# Nanobody mutants against ribosome-binding factor A

The target is ribosome-binding factor A from an unclassified *Helicobacter*.

Target sequence (possibly one domain of the protein): MQKNEIIKQKQEAFLQESLSLALASLSDIRINSLTITKVEVSRGKQDVKIYLDKLGIDNEREVLDALKRARNILKEYILNVTGWYAPPKLNFIIDDGLEAQNRLDEIFKQIHKDEKKD

Starting nanobody, numbered sequentially along the chain: QVQLQESGGGLVQAGGSLRVSCAASGRSIALLSVAWFRQAPGKEREFLAAMNIIGRTEYGDSVRGRFTISRDYAKNSVDLQLDGLRPEDTAVYYCAATTRPTTSTSASAYDYWGQGTQVTVSS

Modelled complex:
């Protein structure tokens, strides 16, 4: 494993723990009990992917909308704890394990599109 | 495994200011909820201020507007700026922390405690 990859993995583990605590610190009950399963940081630190355990999420659209409203608080927190130059884009991904590519498409298209409800 | 040590207490005249500091070891303050309490002889322990993981704060009514809680990531400390001090602020000031996300005003919410620092305000 390259030294750069080890540094990246340690940063991702730190952010997984710190963002888990940050989410739990929010007052919004729709998102303050979410479980982060993985954090991925892009090479240039422009993007942070935050994977959420599907267990305990009843309404995926509602959770994702609430997370969008909390993005600025979470971006500011990341800047404070990492010292990064600029805030990253945050991408929230609901992860159901082996069904991650399970084409929730079939169910999503029946129930709801994430961005078309309203 | 988290250890807290307060410093910065002392003697100050009424109307003066003092900064007390809570240095944490064993865990980054980015991963702690921290609170300050105080206790004067013969009185119950009193909540002063709390700061949760994301930096949101709560203050006790008796100190709101006079005391300010803040974090110093470089020193891994949580500080309490004490302004407009009065003789009734004389007490031992305690730092407390937990790994749970909270701004609770209850001492029972906090798992780790420092030994305290004496603040004495003279007339």
């Amino acid at each position: 494993m390259q030294k750069n990859e080890i540094i990246k993995q340690k940063q991702e583990a730190f952010l997984q723990e710190s963002l888990s605590l940050a989410l739990a610190s929010l007052s919004d009950i729709r998102i303050n009990s979410l479980t982060i399963t993985k954090v991925e940081v892009s090479r240039g630190k422009q993007d942070v992917k935050i994977y959420l355990d599907k267990l305990g999420i009843d309404n995926e659209r509602e959770v994702l909308d609430a997370l969008k409203r909390a993005r600025n608080i979470l971006k500011e927190y990341i800047l404070n704890v990492t010292g990064w130059y600029a805030p990253p884009k945050l991408n929230f991904i609901i992860d159901d394990g082996l069904e991650a590519q399970n084409r929730l498409d079939e169910i999503f298209k029946q129930i709801h599109k994430d961005e078309k409800k309203d | 495994q988290v250890q807290l040590q307060e410093s910065g207490g002392g003697l100050v005249q009424a109307g003066g200011s003092l900064r007390v500091s809570c240095a944490a070891s064993g865990r980054s303050i980015a991963l702690l909820s921290v609170a300050w309490f105080r206790q004067a002889p013969g009185k119950e322990r009193e909540f002063l201020a709390a700061m949760n993981i994301i930096g949101r704060t709560e203050y006790g009514d008796s100190v709101r507007g006079r005391f300010t809680i803040s974090r110093d990531y470089a020193k891994n400390s949580v500080d309490l700026q004490l302004d407009g001090l009065r003789p009734e602020d004389t007490a031992v000031y305690y730092c407390a922390a937990t790994t749970r996300p909270t701004t609770s005003t209850s001492a029972s919410a906090y798992d780790y405690w420092g030994q305290g620092t004496q603040v004495t305000v003279s007339s």

All structures and effects described here come from a structure prediction model, not from measurement, and may not reflect real binding.

## Asn52→Tyr

If Asn52→Tyr is tested, it should come out about level with the starting design. In CDR2 of the binder, Asn52 forms a hydrogen bond to the backbone of target Ser25. Tyrosine replaces the short amide with a long aromatic side chain, and the model cannot place the mutant reliably. The contacts therefore do not explain the tie, and Asn52 stays.

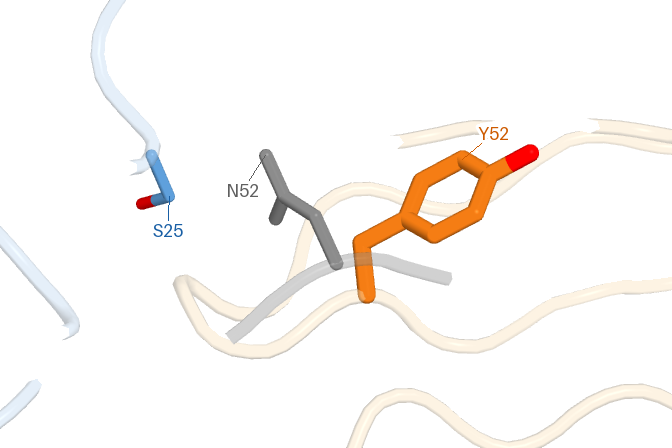
Asn52→Tyr beside target Ser25, with the old side chain in gray, the new one in orange and the target in blue. Only one of the repeated predictions is pictured each time, with dashes for its possible hydrogen bonds; a bond that most other predictions lack is treated as absent in the text.

## Ile53→Phe

With Ile53→Phe, predicted binding suffers. Ile53, also in CDR2, rests against Leu21 and Tyr77, which bring two helical stretches of the target together in a hydrophobic patch. Phenylalanine is also hydrophobic, but it is larger and flatter, and the mutant has no well-defined position on the target. The patch probably selects for shape as well as hydrophobicity.

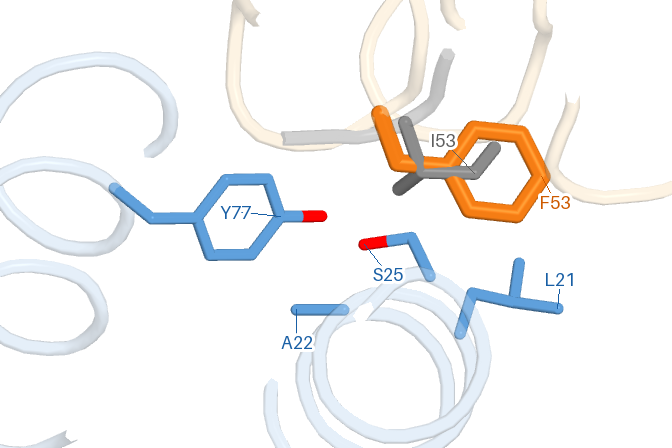
Ile53→Phe with target Leu21, Ala22, Ser25 and Tyr77.

## Ala30→Pro, Leu31→Pro, Ile53→Leu and Ile54→Thr

After Ala30→Pro, Leu31→Pro, Ile53→Leu and Ile54→Thr together, the expected affinity is lower. In CDR1, Ala30 makes a backbone hydrogen bond to target Tyr77 and touches Val81, while Leu31 lies along target Glu17, Ser18 and Leu21. In CDR2, Ile53 meets target Leu21 and Tyr77, and Ile54 covers Ala22, Ser25 and Leu26.

The prolines restrict the CDR1 backbone, leucine moves the branch point at position 53, and threonine makes position 54 smaller and more polar. The modelled complex is uncertain, and the loss cannot be assigned to any one mutation. None is kept.

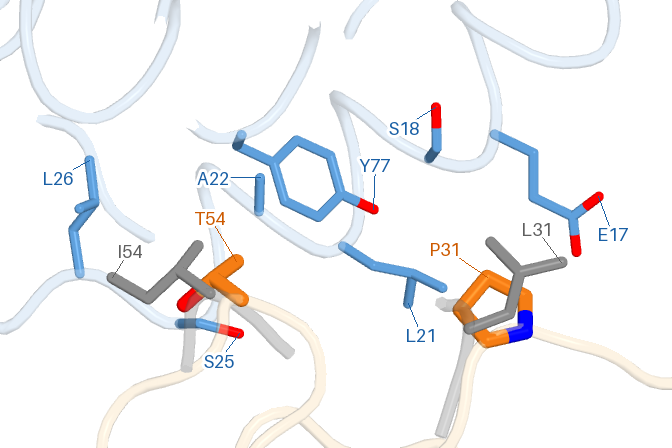
Leu31→Pro and Ile54→Thr, superimposed on the earlier design's pose, with target Glu17, Ser18, Leu21, Ala22, Ser25, Leu26 and Tyr77.

## Ile54→Leu

Ile54→Leu weakens the predicted affinity for the target. The binder's Ile54 sits on target Ala22 and Ser25, both helical, and on the adjoining loop residue Leu26. Leucine has the same volume but branches one carbon farther from the backbone, and with it the model finds no dependable binding arrangement. This suggests that the branching of isoleucine suits the surface here.

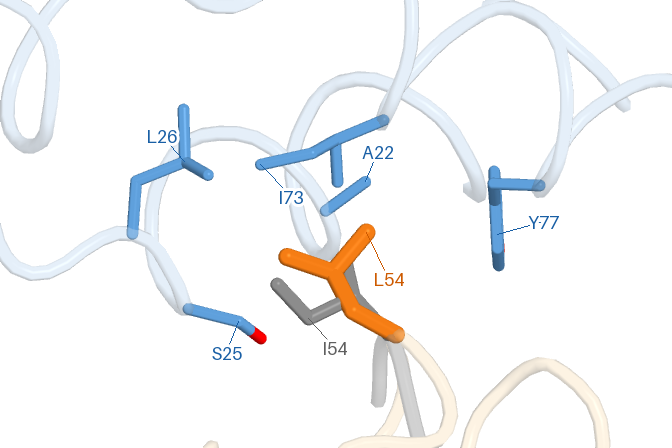
Ile54→Leu with target Ala22, Ser25, Leu26, Ile73 and Tyr77.

## Leu31→Glu

If tested, Leu31→Glu should fall behind the starting design, which is still the best design so far. The binder's Leu31 lies against Glu17, Ser18 and Leu21 on one face of a target helix. Glutamate would put a negative charge near target Glu17 and withdraw a hydrophobic partner from Leu21. Either could contribute, although the mutant's placement is too uncertain to tell.

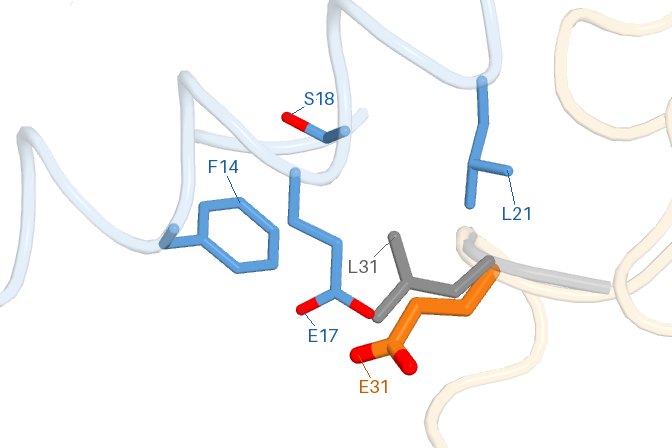
Leu31→Glu, overlaid on the earlier design's pose, with target Phe14, Glu17, Ser18 and Leu21.

## Arg27→His

With Arg27→His, computed binding is essentially unaffected. Arg27 in the binder's CDR1 forms a salt bridge with target Glu17. Histidine is shorter and mostly uncharged at neutral pH, and it makes no persistent contact with the target. The salt bridge thus seems to contribute little, as is common for charge pairs exposed to water. The mutant offers no gain, so Arg27 is retained.

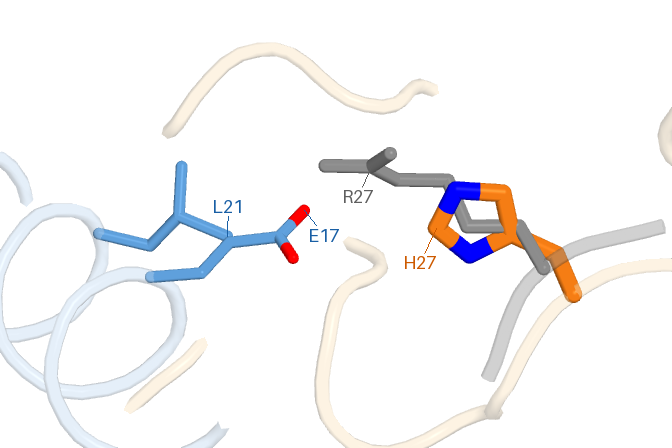
Arg27→His with target Glu17 and Leu21.

## Leu31→Pro

After Leu31→Pro alone, the predicted affinity is lower. Proline lacks the reach that lets leucine cover target Glu17, Ser18 and Leu21, and it constrains the backbone next to the binder's hydrogen-bonding Ala30. The model does not settle on a complex. This mutation is unfavorable even without the three that accompanied it earlier, and loss of the leucine's nonpolar contact is a cause it may share with Leu31→Glu.

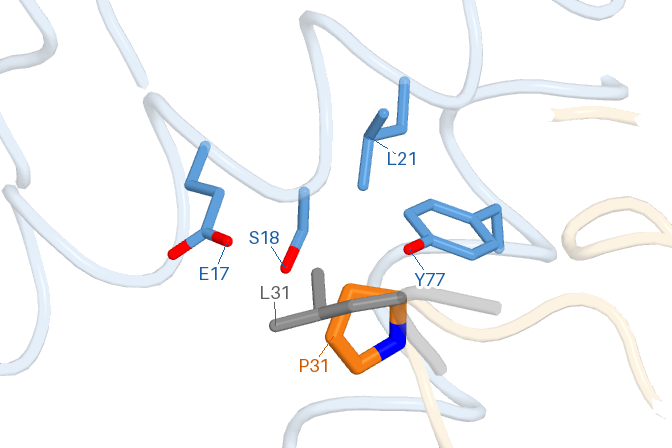
Leu31→Pro with target Glu17, Ser18, Leu21 and Tyr77.

## Ala30→Val

Ala30→Val reduces the expected affinity. The binder's Ala30 comes close enough to the target to hydrogen-bond to Tyr77 through its backbone, and it also touches Val81. Valine adds two methyl groups close to that backbone, and the mutant cannot be positioned with confidence. A plausible reading is that the extra bulk obstructs the close approach the hydrogen bond requires.

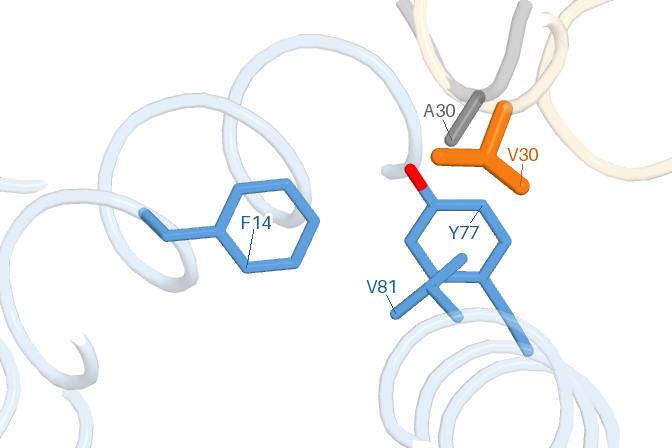
Ala30→Val with target Phe14, Tyr77 and Val81.

## Leu31→Tyr

In a test, Leu31→Tyr should trail the best design so far. Tyrosine offers target Glu17, Ser18 and Leu21 more surface than leucine does, but as a rigid ring with a polar tip, and no reliable complex emerges. A charged, a cyclic and an aromatic replacement all fare worse than Leu31. This face of the helix appears to prefer a medium-sized aliphatic side chain.

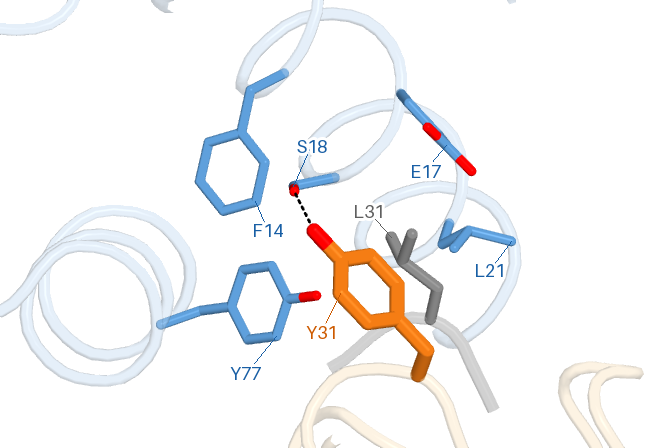
Leu31→Tyr with target Phe14, Glu17, Ser18, Leu21 and Tyr77.

## Arg56→Ile

With Arg56→Ile, predicted binding improves. Arg56 in the binder's CDR2 has no lasting contact with the target, and the isoleucine only grazes target Ser25 and Leu26. The clearer change is at the binder's Ile54, which now also reaches target Ile73 and Tyr77.

The benefit may therefore be indirect. Replacing a long, charged side chain with a compact nonpolar one could let CDR2 settle more fully into the hydrophobic patch. This mutant becomes the best design so far, and Ile56 is carried forward.

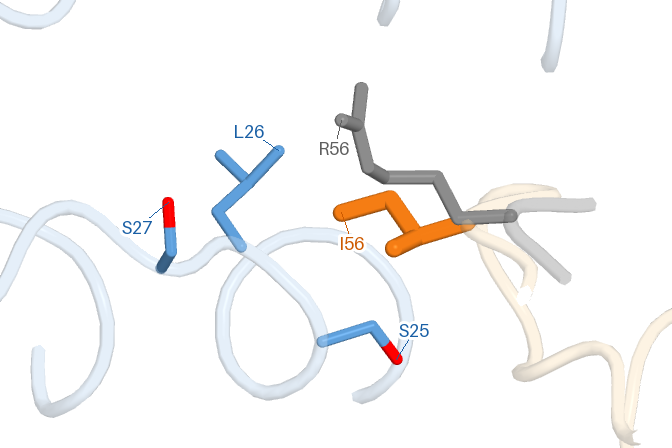
Arg56→Ile with target Ser25, Leu26 and Ser27.

## Asn52→Ser, Ile53→Asn, Ile54→Leu and Pro101→Glu

After Asn52→Ser, Ile53→Asn, Ile54→Leu and Pro101→Glu, the computed affinity is far lower than that of the Ile56 design. In that design, Asn52 touches target Ser25 and hydrogen-bonds to its backbone, Ile53 and Ile54 fill the patch around target Leu21 and Tyr77, and Pro101 in CDR3 rests on target Ala24 and Ser25.

The mutations shorten the hydrogen-bonding side chain, reshape Ile54, and put polar or charged groups at two nonpolar contacts. The model loses any clear placement of the binder. Ile54→Leu is unfavorable alone in the starting design, but each mutation's share of this loss is unknown, and all are discarded.

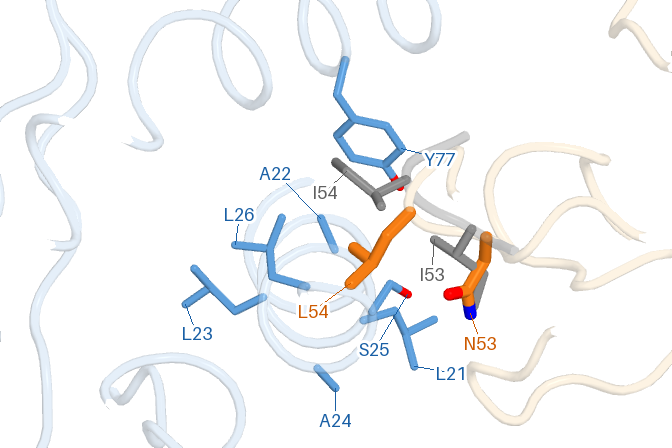
Ile54→Leu and Ile53→Asn, superimposed on the earlier design's pose, with target Leu21, Ala22, Leu23, Ala24, Ser25, Leu26 and Tyr77.

## Asn52→His

Asn52→His greatly weakens the predicted affinity. Histidine can form hydrogen bonds, but its ring may not reproduce the geometry of the asparagine amide against the backbone of target Ser25, and the mutant's pose is unresolved. Size alone is a poor explanation, since the larger tyrosine is roughly neutral in the starting design. The two mutants have different parents, and the contacts do not account for the contrast.

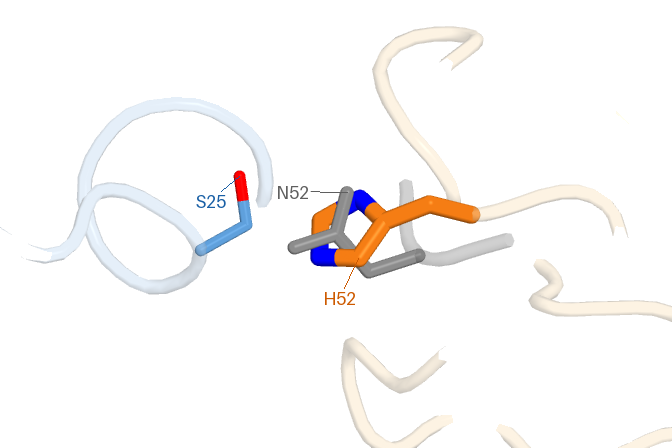
Asn52→His with target Ser25.

## Ala30→Gly

If Ala30→Gly is tested, it should come out ahead of the best design so far. Glycine keeps the backbone hydrogen bond to target Tyr77 and gives up the contact with target Val81. Alongside the loss with valine, this suggests that position 30 contributes through its backbone and benefits from minimal bulk. Glycine's wider range of backbone angles may also ease the fit of CDR1. Gly30 is carried forward with Ile56.

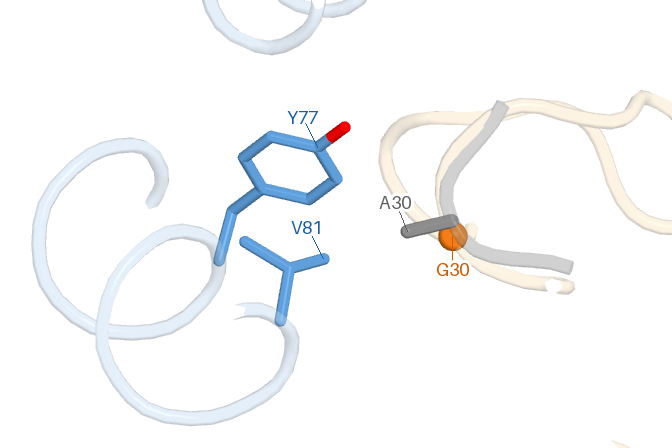
Ala30→Gly with target Tyr77 and Val81.

## Pro101→Val

With Pro101→Val, modelled binding suffers severely. Pro101 in the binder's CDR3 lies against the small target residues Ala24 and Ser25. Valine is similar in size and also nonpolar, but it lacks the ring that restrains the backbone. The mutant has no trustworthy placement, so a change in loop shape is only a possible cause. The best design so far is unchanged.

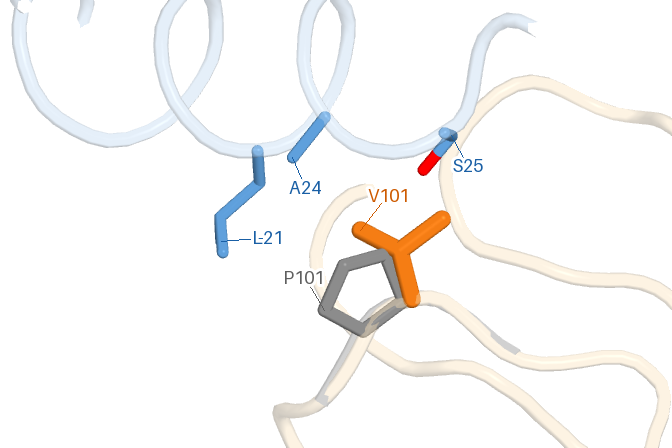
Pro101→Val, overlaid on the earlier design's pose, with target Leu21, Ala24 and Ser25.

## Pro101→Val, Ala107→Pro, Ser108→Glu and Tyr110→Phe

After Pro101→Val, Ala107→Pro, Ser108→Glu and Tyr110→Phe together, the predicted affinity is higher. Val101 takes over the proline's contacts with target Ala24 and Ser25. Positions 107, 108 and 110, also in CDR3, make no sustained contact with the target before or after mutation.

Because Pro101→Val alone is strongly unfavorable in the same parent, the other three mutations, as a group, reverse the result. They may stabilize a CDR3 conformation that presents valine well, perhaps with the new proline restoring rigidity. The contacts do not show a mechanism, and no single mutation can be credited. All four enter the best design so far.

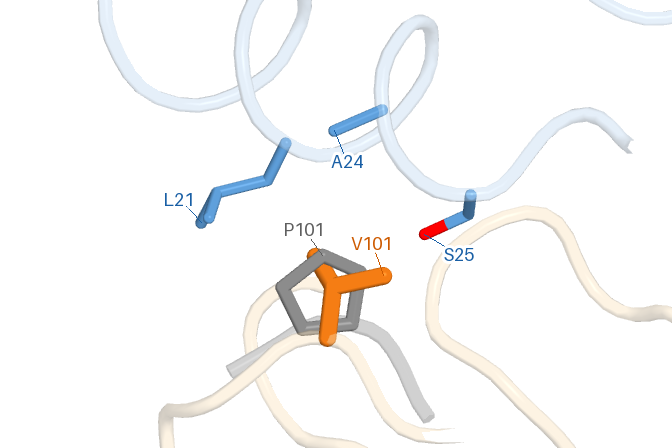
Pro101→Val with target Leu21, Ala24 and Ser25.

## Ile53→Met

Ile53→Met sharply lowers the expected affinity. Methionine keeps the binder's position 53 hydrophobic, but it offers target Leu21 and Tyr77 a flexible, unbranched chain, and the model no longer docks the binder convincingly. As with phenylalanine, hydrophobicity is not enough. The compact, branched shape of isoleucine seems to matter, and Ile53 stays.

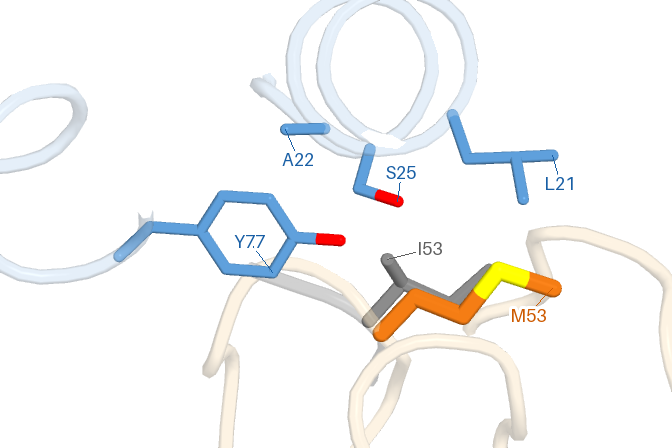
Ile53→Met, superimposed on the earlier design's pose, with target Leu21, Ala22, Ser25 and Tyr77.

## Gly30→Ala, Asn52→Arg, Ser106→Tyr and Pro107→Ala

If tested together, Gly30→Ala, Asn52→Arg, Ser106→Tyr and Pro107→Ala should fall far behind the best design so far. Alanine restores a methyl group beside the backbone hydrogen bond to target Tyr77, and arginine replaces the short amide that bonds to target Ser25. The binder's Ser106 and Pro107 have no stable target contacts, so mutating them could act through the shape of CDR3.

The resulting complex is poorly defined. Two of the mutations undo all or part of earlier favorable steps, but the individual effects cannot be separated, and none is kept.

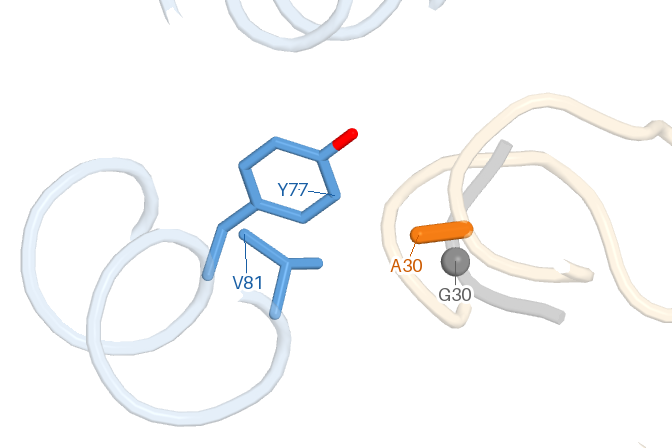
Gly30→Ala with target Tyr77 and Val81.

## Final design

The best design overall carries Ala30→Gly, Arg56→Ile, Pro101→Val, Ala107→Pro, Ser108→Glu and Tyr110→Phe. It is predicted to bind far better than the starting nanobody, although confidence in its interface is only moderate.

Final sequence: QVQLQESGGGLVQAGGSLRVSCAASGRSIGLLSVAWFRQAPGKEREFLAAMNIIGITEYGDSVRGRFTISRDYAKNSVDLQLDGLRPEDTAVYYCAATTRVTTSTSPEAFDYWGQGTQVTVSS

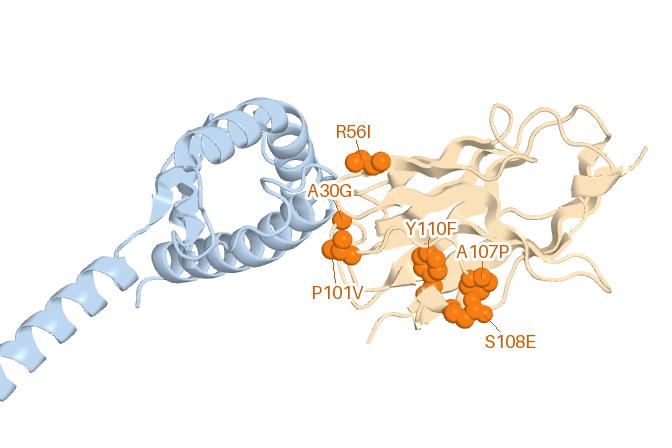
The whole final complex, with the target in pale blue, the binder in pale orange and the side chains that differ from the start as orange spheres.

## What the predictions favor against this target

The predictions favor aliphatic side chains of specific shape on the largely helical surface around target Leu21 and Tyr77. The binder's Ile53 meets both residues, Ile54 spans Ala22, Ser25, Leu26, Ile73 and Tyr77, and Leu31 covers Phe14, Glu17, Ser18 and Leu21. Every mutant that alters one of these three binder positions fares worse, even with a conservative replacement.

Around this core, the model prefers glycine at binder position 30, whose backbone bonds to target Tyr77, and retains asparagine at 52, which bonds to the backbone of target Ser25. Isoleucine is favored over arginine at 56, apparently through its effect on Ile54. Position 101 suits a small nonpolar residue against target Ala24 and Ser25, with valine favored only alongside the other CDR3 mutations. The salt bridge from binder Arg27 to target Glu17 appears dispensable, while the framework residue Tyr73 contacts target Asn80 and Val81 but is untested.

The changes to avoid are added bulk at position 30, charge, proline or an aromatic ring at 31, histidine at 52, reshaping of the isoleucines at 53 and 54, and valine at 101 without the accompanying changes in CDR3.